A patch of exposed methionines gives a binder plenty of nonpolar surface to bury, but these flexible side chains offer little fixed shape to recognize. That is the problem posed by this site on a putative two-component response regulator protein from Rhodospirillales, where a methionine-rich helix is bordered by charged residues and loops.

Target sequence: MKRESTGRRVLVIEDEMMVAMGLEMALEDAGYDVVGPFGRLDQALDAACNERMDVALLDVNVRGEDIFPVADILAARGIPYVFLTGYGRDILPARFGSGRILSKPFQAIQLVAAVRELTA

Starting minibinder, 72 residues: MSEYERALELMREALSPDSSPSREQREQLFRLARDVRDDGDDDADDRAIRDFASRFYLRFERYYERYILADR

This is the structural model for those sequences.
């Protein structure tokens, strides 16, 4: 398969194996390099602190824990991110009230479009 | 719908963000992907399906260790 790389790296935090796999396959098809995917909060915190990326896709709930400390780290680093959520905006703390959301269920094309917009 | 087209549909559905296949269902999908990858026809439509199954299979192997074995 020949898709020219965008040179952009996308962090993916998702605790459901099949969902994470589908996200990685869709992003790779679009020419992005995937950081992860990671399915635990400790992995996500470590990646947010130590990995290079241009944008992040963050499942709001990771194995029953909230992703928000990870989002705080990324915000401090100036890295744009999108929350992946099945509950809409109401579950976000006020400090993320203007944060970008992609509501589950979503199509791969919506995911790629969001990433492209944030890495343009 | 051919057997291969049905297999592709099952693999795509399992990758849906709102899907939650059981451990047993995931293992069945893994075996299905292997079988589709290995069942050789030169038909162009079957080639695209086998390519998808091969990518599914390789990702599943890596992810099984990362998500299933590491989680216990």

All structures and outcomes here are computed predictions, untested by experiment.

## Mutant 1: Y63L

Y63L replaces a tyrosine in binder helix 3, whose contacts are unknown because the starting design cannot be placed reliably on the target. If this mutation is introduced, predicted binding improves greatly, and the mutant becomes the working design. L63 nestles against target M17, M21 and P37. A smaller, wholly nonpolar side chain probably fits this patch better.

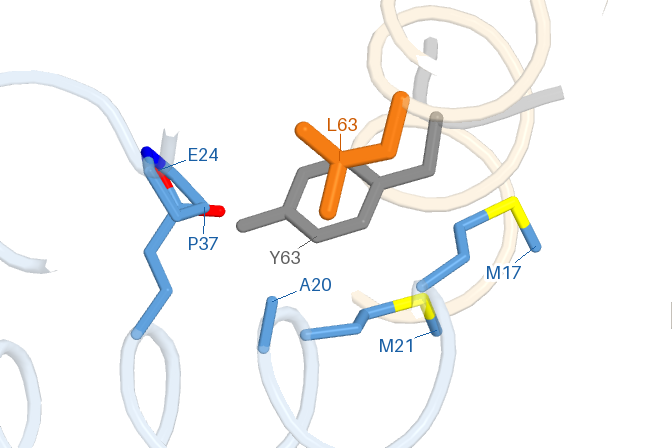
Y63L, with the old side chain in gray, the new in orange, and target M17, A20, M21, E24 and P37 in blue. These views use one predicted model apiece and draw its polar contacts as dashes; only those that persist from model to model count as bonds in the text.

## Mutant 2: R55I and L63F

R55I removes an arginine that contacts target M25, hydrogen-bonds to its backbone and pairs with D29, while L63F enlarges the new leucine. Following these mutations, the binder is predicted to bind far more weakly. I55 only grazes M25. F63 additionally reaches target A20 and E24, but binder Y64, R66 and Y67 each lose a contact. The ring may displace helix 3, though the lost salt bridge could matter as much.

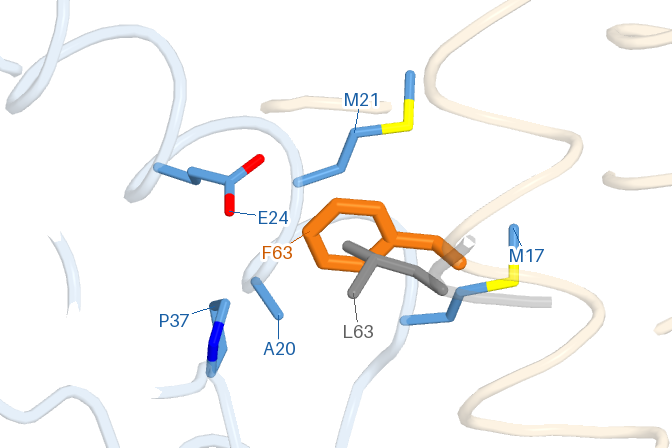
L63F beside target M17, A20, M21, E24 and P37.

## Mutant 3: L15M

L15M alters a helix 1 leucine resting on target M21, G22 and M25. With it included, the binder is expected to track the working design closely, so leucine stays. M15 adds target M18 to those contacts, apparently an even exchange of nonpolar side chains.

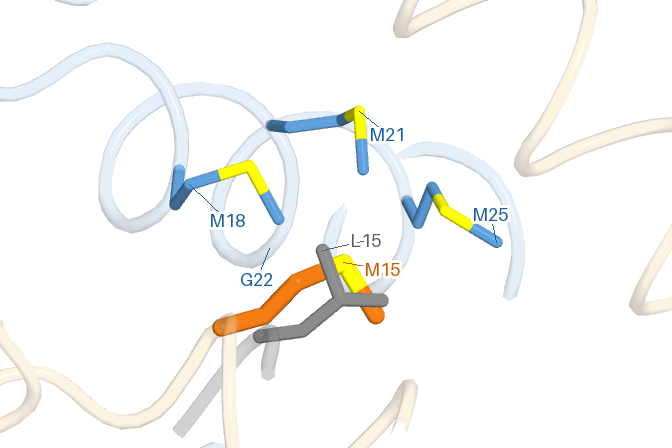
L15M beside target M18, M21, G22 and M25.

## Mutant 4: E3P and A14G

Both mutations fall in binder helix 1, where E3 has no lasting target contact and A14 brushes target M18. The binder with E3P and A14G should, by prediction, bind much less avidly than the working design. Contacts at both positions are unchanged and do not explain this. Proline and glycine both tend to destabilize helices, so the fold may suffer.

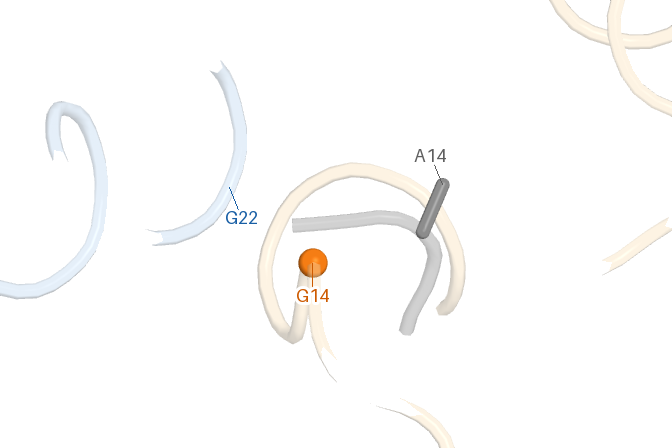
A14G near target G22, with the old binder overlaid on the new pose.

## Mutant 5: Y67W and I68T

In binder helix 3, Y67 hydrogen-bonds to the backbone of target E14 and F38, lies against D15, M17, F38 and G39, and bonds to R63 through its own backbone. I68 skims target M17. Modeling suggests that, upon Y67W and I68T, the binder loses affinity. W67 retains the packing and adds target A20, but trades those hydrogen bonds for one to the D15 backbone. T68 makes no steady contact, and binder R66 loses its hold on target G36 and F38. Tyrosine probably matches these loops better, although I68T may contribute.

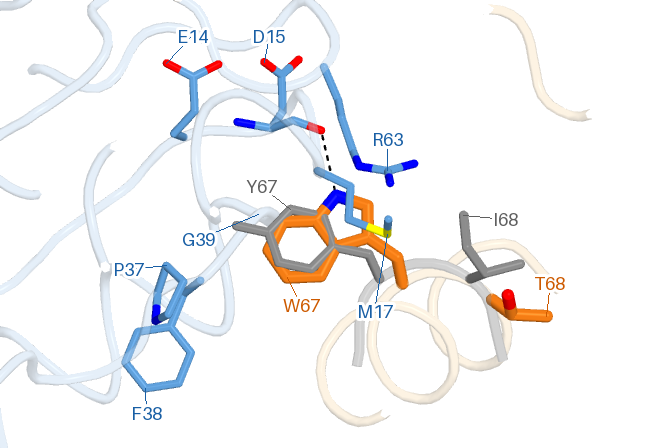
Y67W and I68T with target E14, D15, M17, P37, F38, G39 and R63.

## Mutant 6: A14I and S19A

A14I enlarges the alanine beside target M18, and S19A changes a loop serine with no regular target partner. Swapping them in leaves a much weaker predicted binder, with no dependable placement. Isoleucine may crowd the interface, or serine may support the binder's loop.

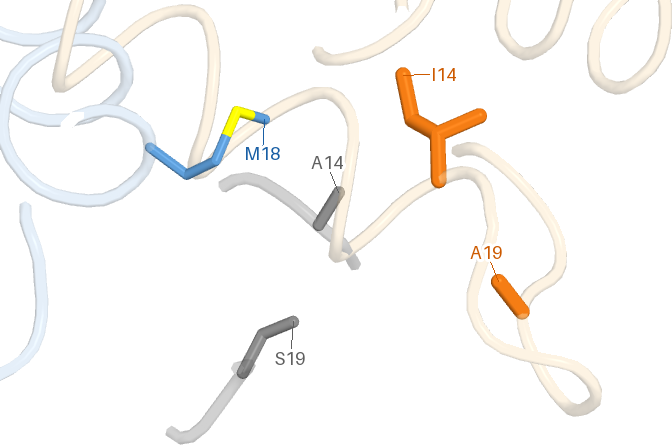
A14I and S19A near target M18, overlaid on the earlier design's pose.

## Mutant 7: L15I and R26I

Binder L15 covers target M21, G22 and M25, while R26 in helix 2 leans on target M18. If L15I and R26I are introduced, predicted binding weakens. I15 gains M18 but loses M25, I26 adds target M17, and binder P21 meets M18. The extra nonpolar contact may not repay the loss of M25 or of the positive charge.

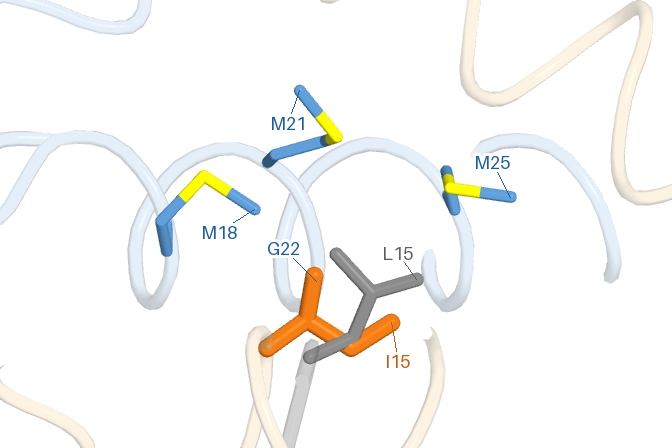
L15I beside target M18, M21, G22 and M25.

## Mutant 8: R66S and D71Q

Late in binder helix 3, R66 hydrogen-bonds to the backbone of target G36 and P37 and touches F38, while D71 forms salt bridges with target R40 and R63. Following R66S and D71Q, modeled binding is about as strong as before, and neither is kept. S66 disengages, and binder Y67 loses its bond to R63, but Q71 still touches R40 and hydrogen-bonds to R63. The original polar contacts seem dispensable, at least in this combination.

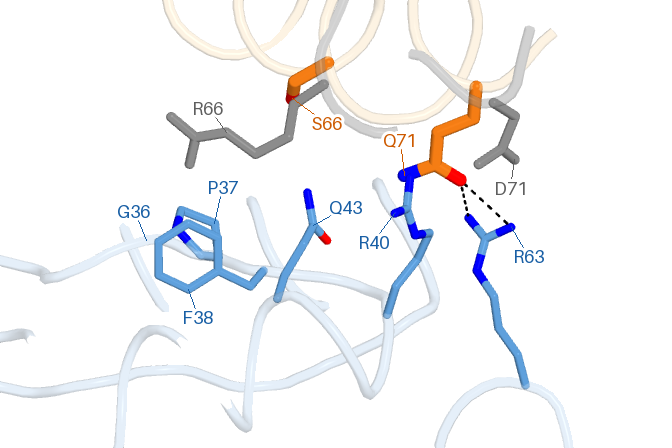
R66S and D71Q with target G36, P37, F38, R40, Q43 and R63.

## Mutant 9: R66L

R66L alone replaces the same arginine beside target G36, P37 and F38. As long as it is included, the binder is predicted to fall far short of the working design. No reliable pose emerges. Since serine is tolerated in mutant 8, lost hydrogen bonds seem an insufficient explanation, and leucine's branched, greasy bulk may be unsuited to this polar edge.

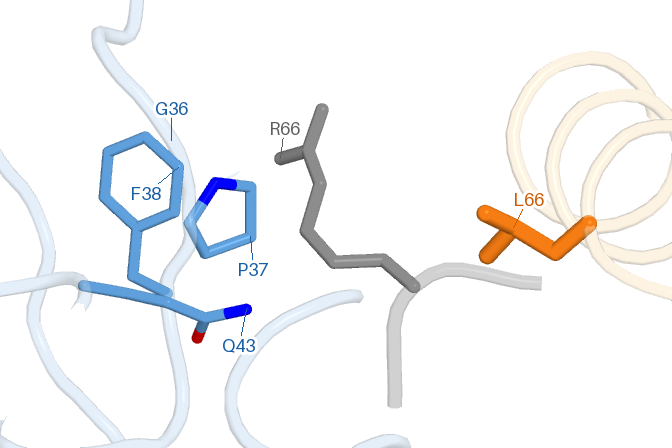
R66L near target G36, P37, F38 and Q43, overlaid on the earlier design's pose.

## Mutant 10: S19K and Y64V

Binder S19 has no stable target contact, whereas Y64 in helix 3 lies against target M17. The binder with S19K and Y64V is expected to bind far less avidly than the working design. Its position on the target becomes uncertain. Valine is short and a poor helix former, so it may uncover M17, but the loop mutation could also be responsible.

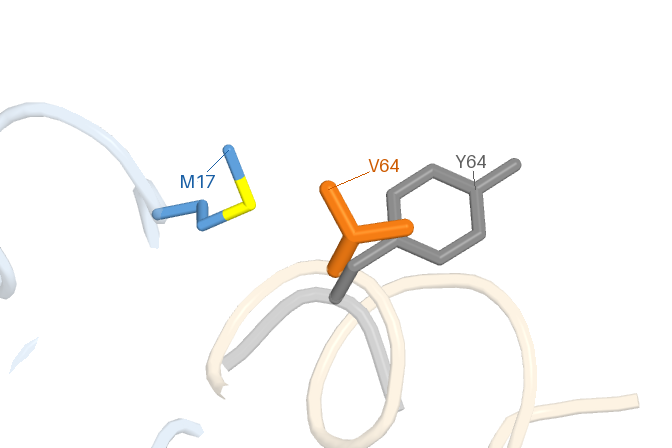
Y64V beside target M17.

## Mutant 11: A14E and Y64Q

A14E puts a charge where alanine brushes target M18, and Y64Q removes the ring against target M17. Modeling suggests that the binder loses much of its affinity, and it gives no trustworthy pose. Polar side chains plausibly suit these methionines poorly, though the two effects cannot be separated.

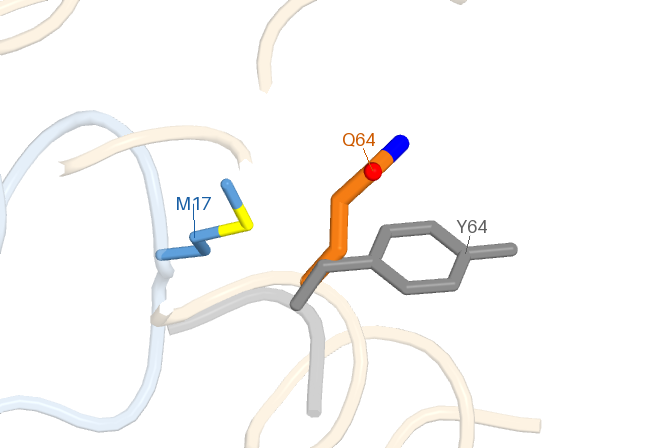
Y64Q beside target M17.

## Mutant 12: Y4M and R26K

Y4 in binder helix 1 makes no persistent target contact, and R26 rests on target M18. Swapping in Y4M and R26K leaves a stronger predicted binder, which becomes the working design. K26 keeps M18 and forms a salt bridge with target E16, while binder P21 also reaches M18. M4 remains off the interface. The new charge pair is the likeliest reason, but an indirect effect of Y4M is possible.

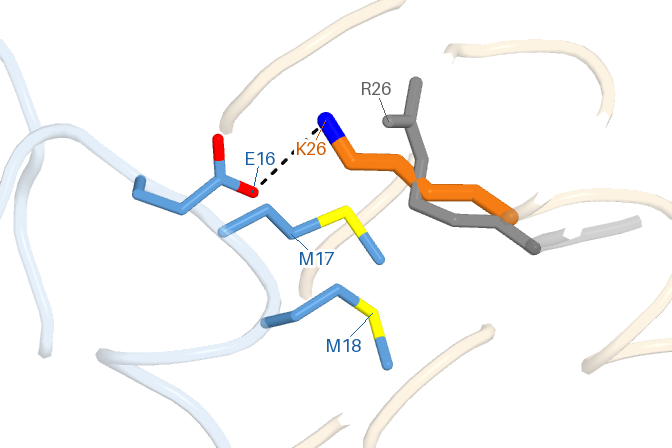
R26K with target E16, M17 and M18.

## Mutant 13: L15M and S20H

In the working design, L15 now contacts target M18, M21 and G22, and loop residue S20 just reaches target E16. If L15M and S20H are introduced, predicted binding improves, and both are carried forward. M15 extends to target M25, while H20 still only grazes E16. Binder K26 gains target M17, and R66 loses target F38. Methionine may help by restoring the M25 contact, which leucine already made in the comparison for mutant 3, but S20H could equally contribute.

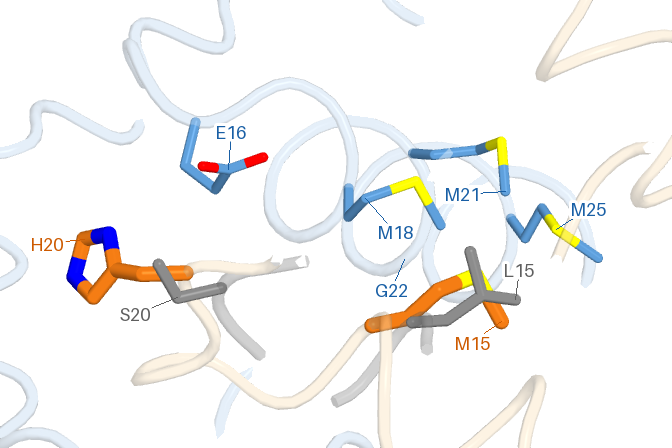
L15M and S20H with target E16, M18, M21, G22 and M25.

## Mutant 14: R59V

R59 in binder helix 3 stretches across target M21 and M25 and forms a salt bridge with E28. Following R59V, the binder is predicted to bind far more weakly, with no well-defined pose. Valine probably cannot replace either the arginine's long nonpolar stem or its charged tip.

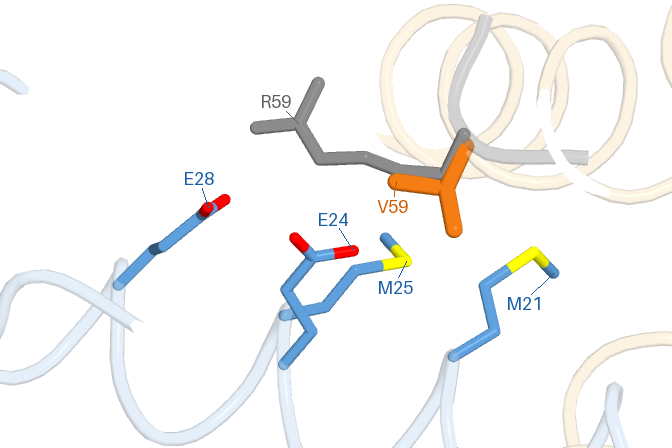
R59V near target M21, E24, M25 and E28, overlaid on the earlier design's pose.

## Mutant 15: R37K and R59V

R59V again removes the arginine spanning target M21, M25 and E28, now alongside R37K at a helix 2 position off the interface. With both included, the binder is expected to underperform the working design by a wide margin. It again lacks a reliable pose. R59V alone suffices for that, and R37K offers no apparent rescue.

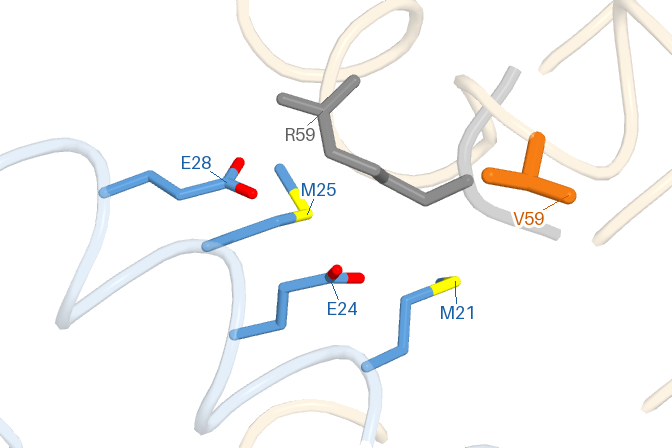
R59V from this mutant, overlaid on the earlier design's pose beside target M21, E24, M25 and E28.

## Mutant 16: S16D

S16, in the binder loop after helix 1, lightly touches target V19. The binder with S16D is predicted to bind less avidly than the working design. D16 makes the same slight contact, but binder P17 shifts from target F106 to V19, and P21 and K26 lose target M18 and M17, respectively. Binder R55 and R66 regain earlier contacts. Aspartate may reshape the loop at a cost that outweighs those gains.

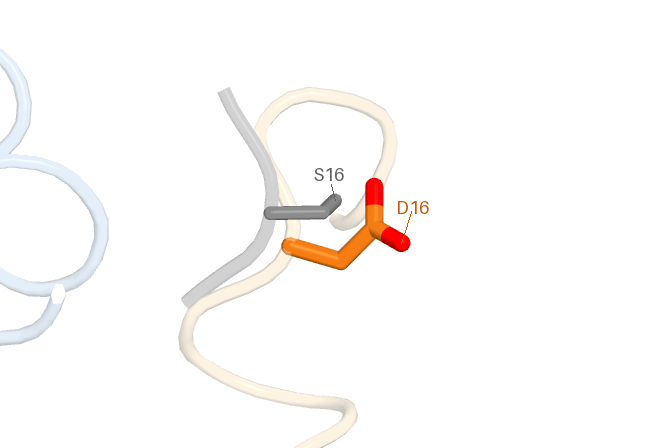
Close-up of S16D, with no target residue near enough to be drawn.

## What this target favors

The best design is mutant 13, which carries Y4M, L15M, S20H, R26K and Y63L. It has a confidently modeled interface and is predicted to bind far better than the start.

Final sequence: MSEMERALELMREAMSPDSHPSREQKEQLFRLARDVRDDGDDDADDRAIRDFASRFYLRFERLYERYILADR

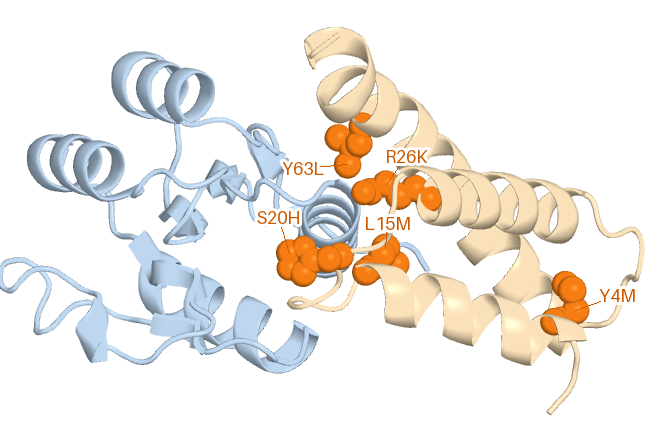
The final complex, with the target pale blue, the binder pale orange and the side chains changed from the start as orange spheres.

The predictions favor a fitted nonpolar cover over target M17, M18, M21 and M25. Leucine at binder position 63 is the clearest single gain, and it works alongside M15, Y64 and the unvaried F52, F56 and F60. Binder P17 and P21 extend that cover from the loop.

Around this core, long, positively charged binder side chains meet the target's acids: K26 with E16, R55 with D29, R59 with E28 and R62 with E24. The evidence is most direct for R59. Tyrosine appears preferred at binder position 67, where it hydrogen-bonds to the target's loop backbone, while positions 66 and 71 tolerate the neutral polar pair of serine and glutamine.

In the binder, the predictions argue against valine at 59, leucine at 66, aspartate at 16 and tyrosine at 63. With less certainty, because these mutations come in pairs, they also discourage phenylalanine at 63, replacing A14 or Y64, and putting helix breakers into helix 1.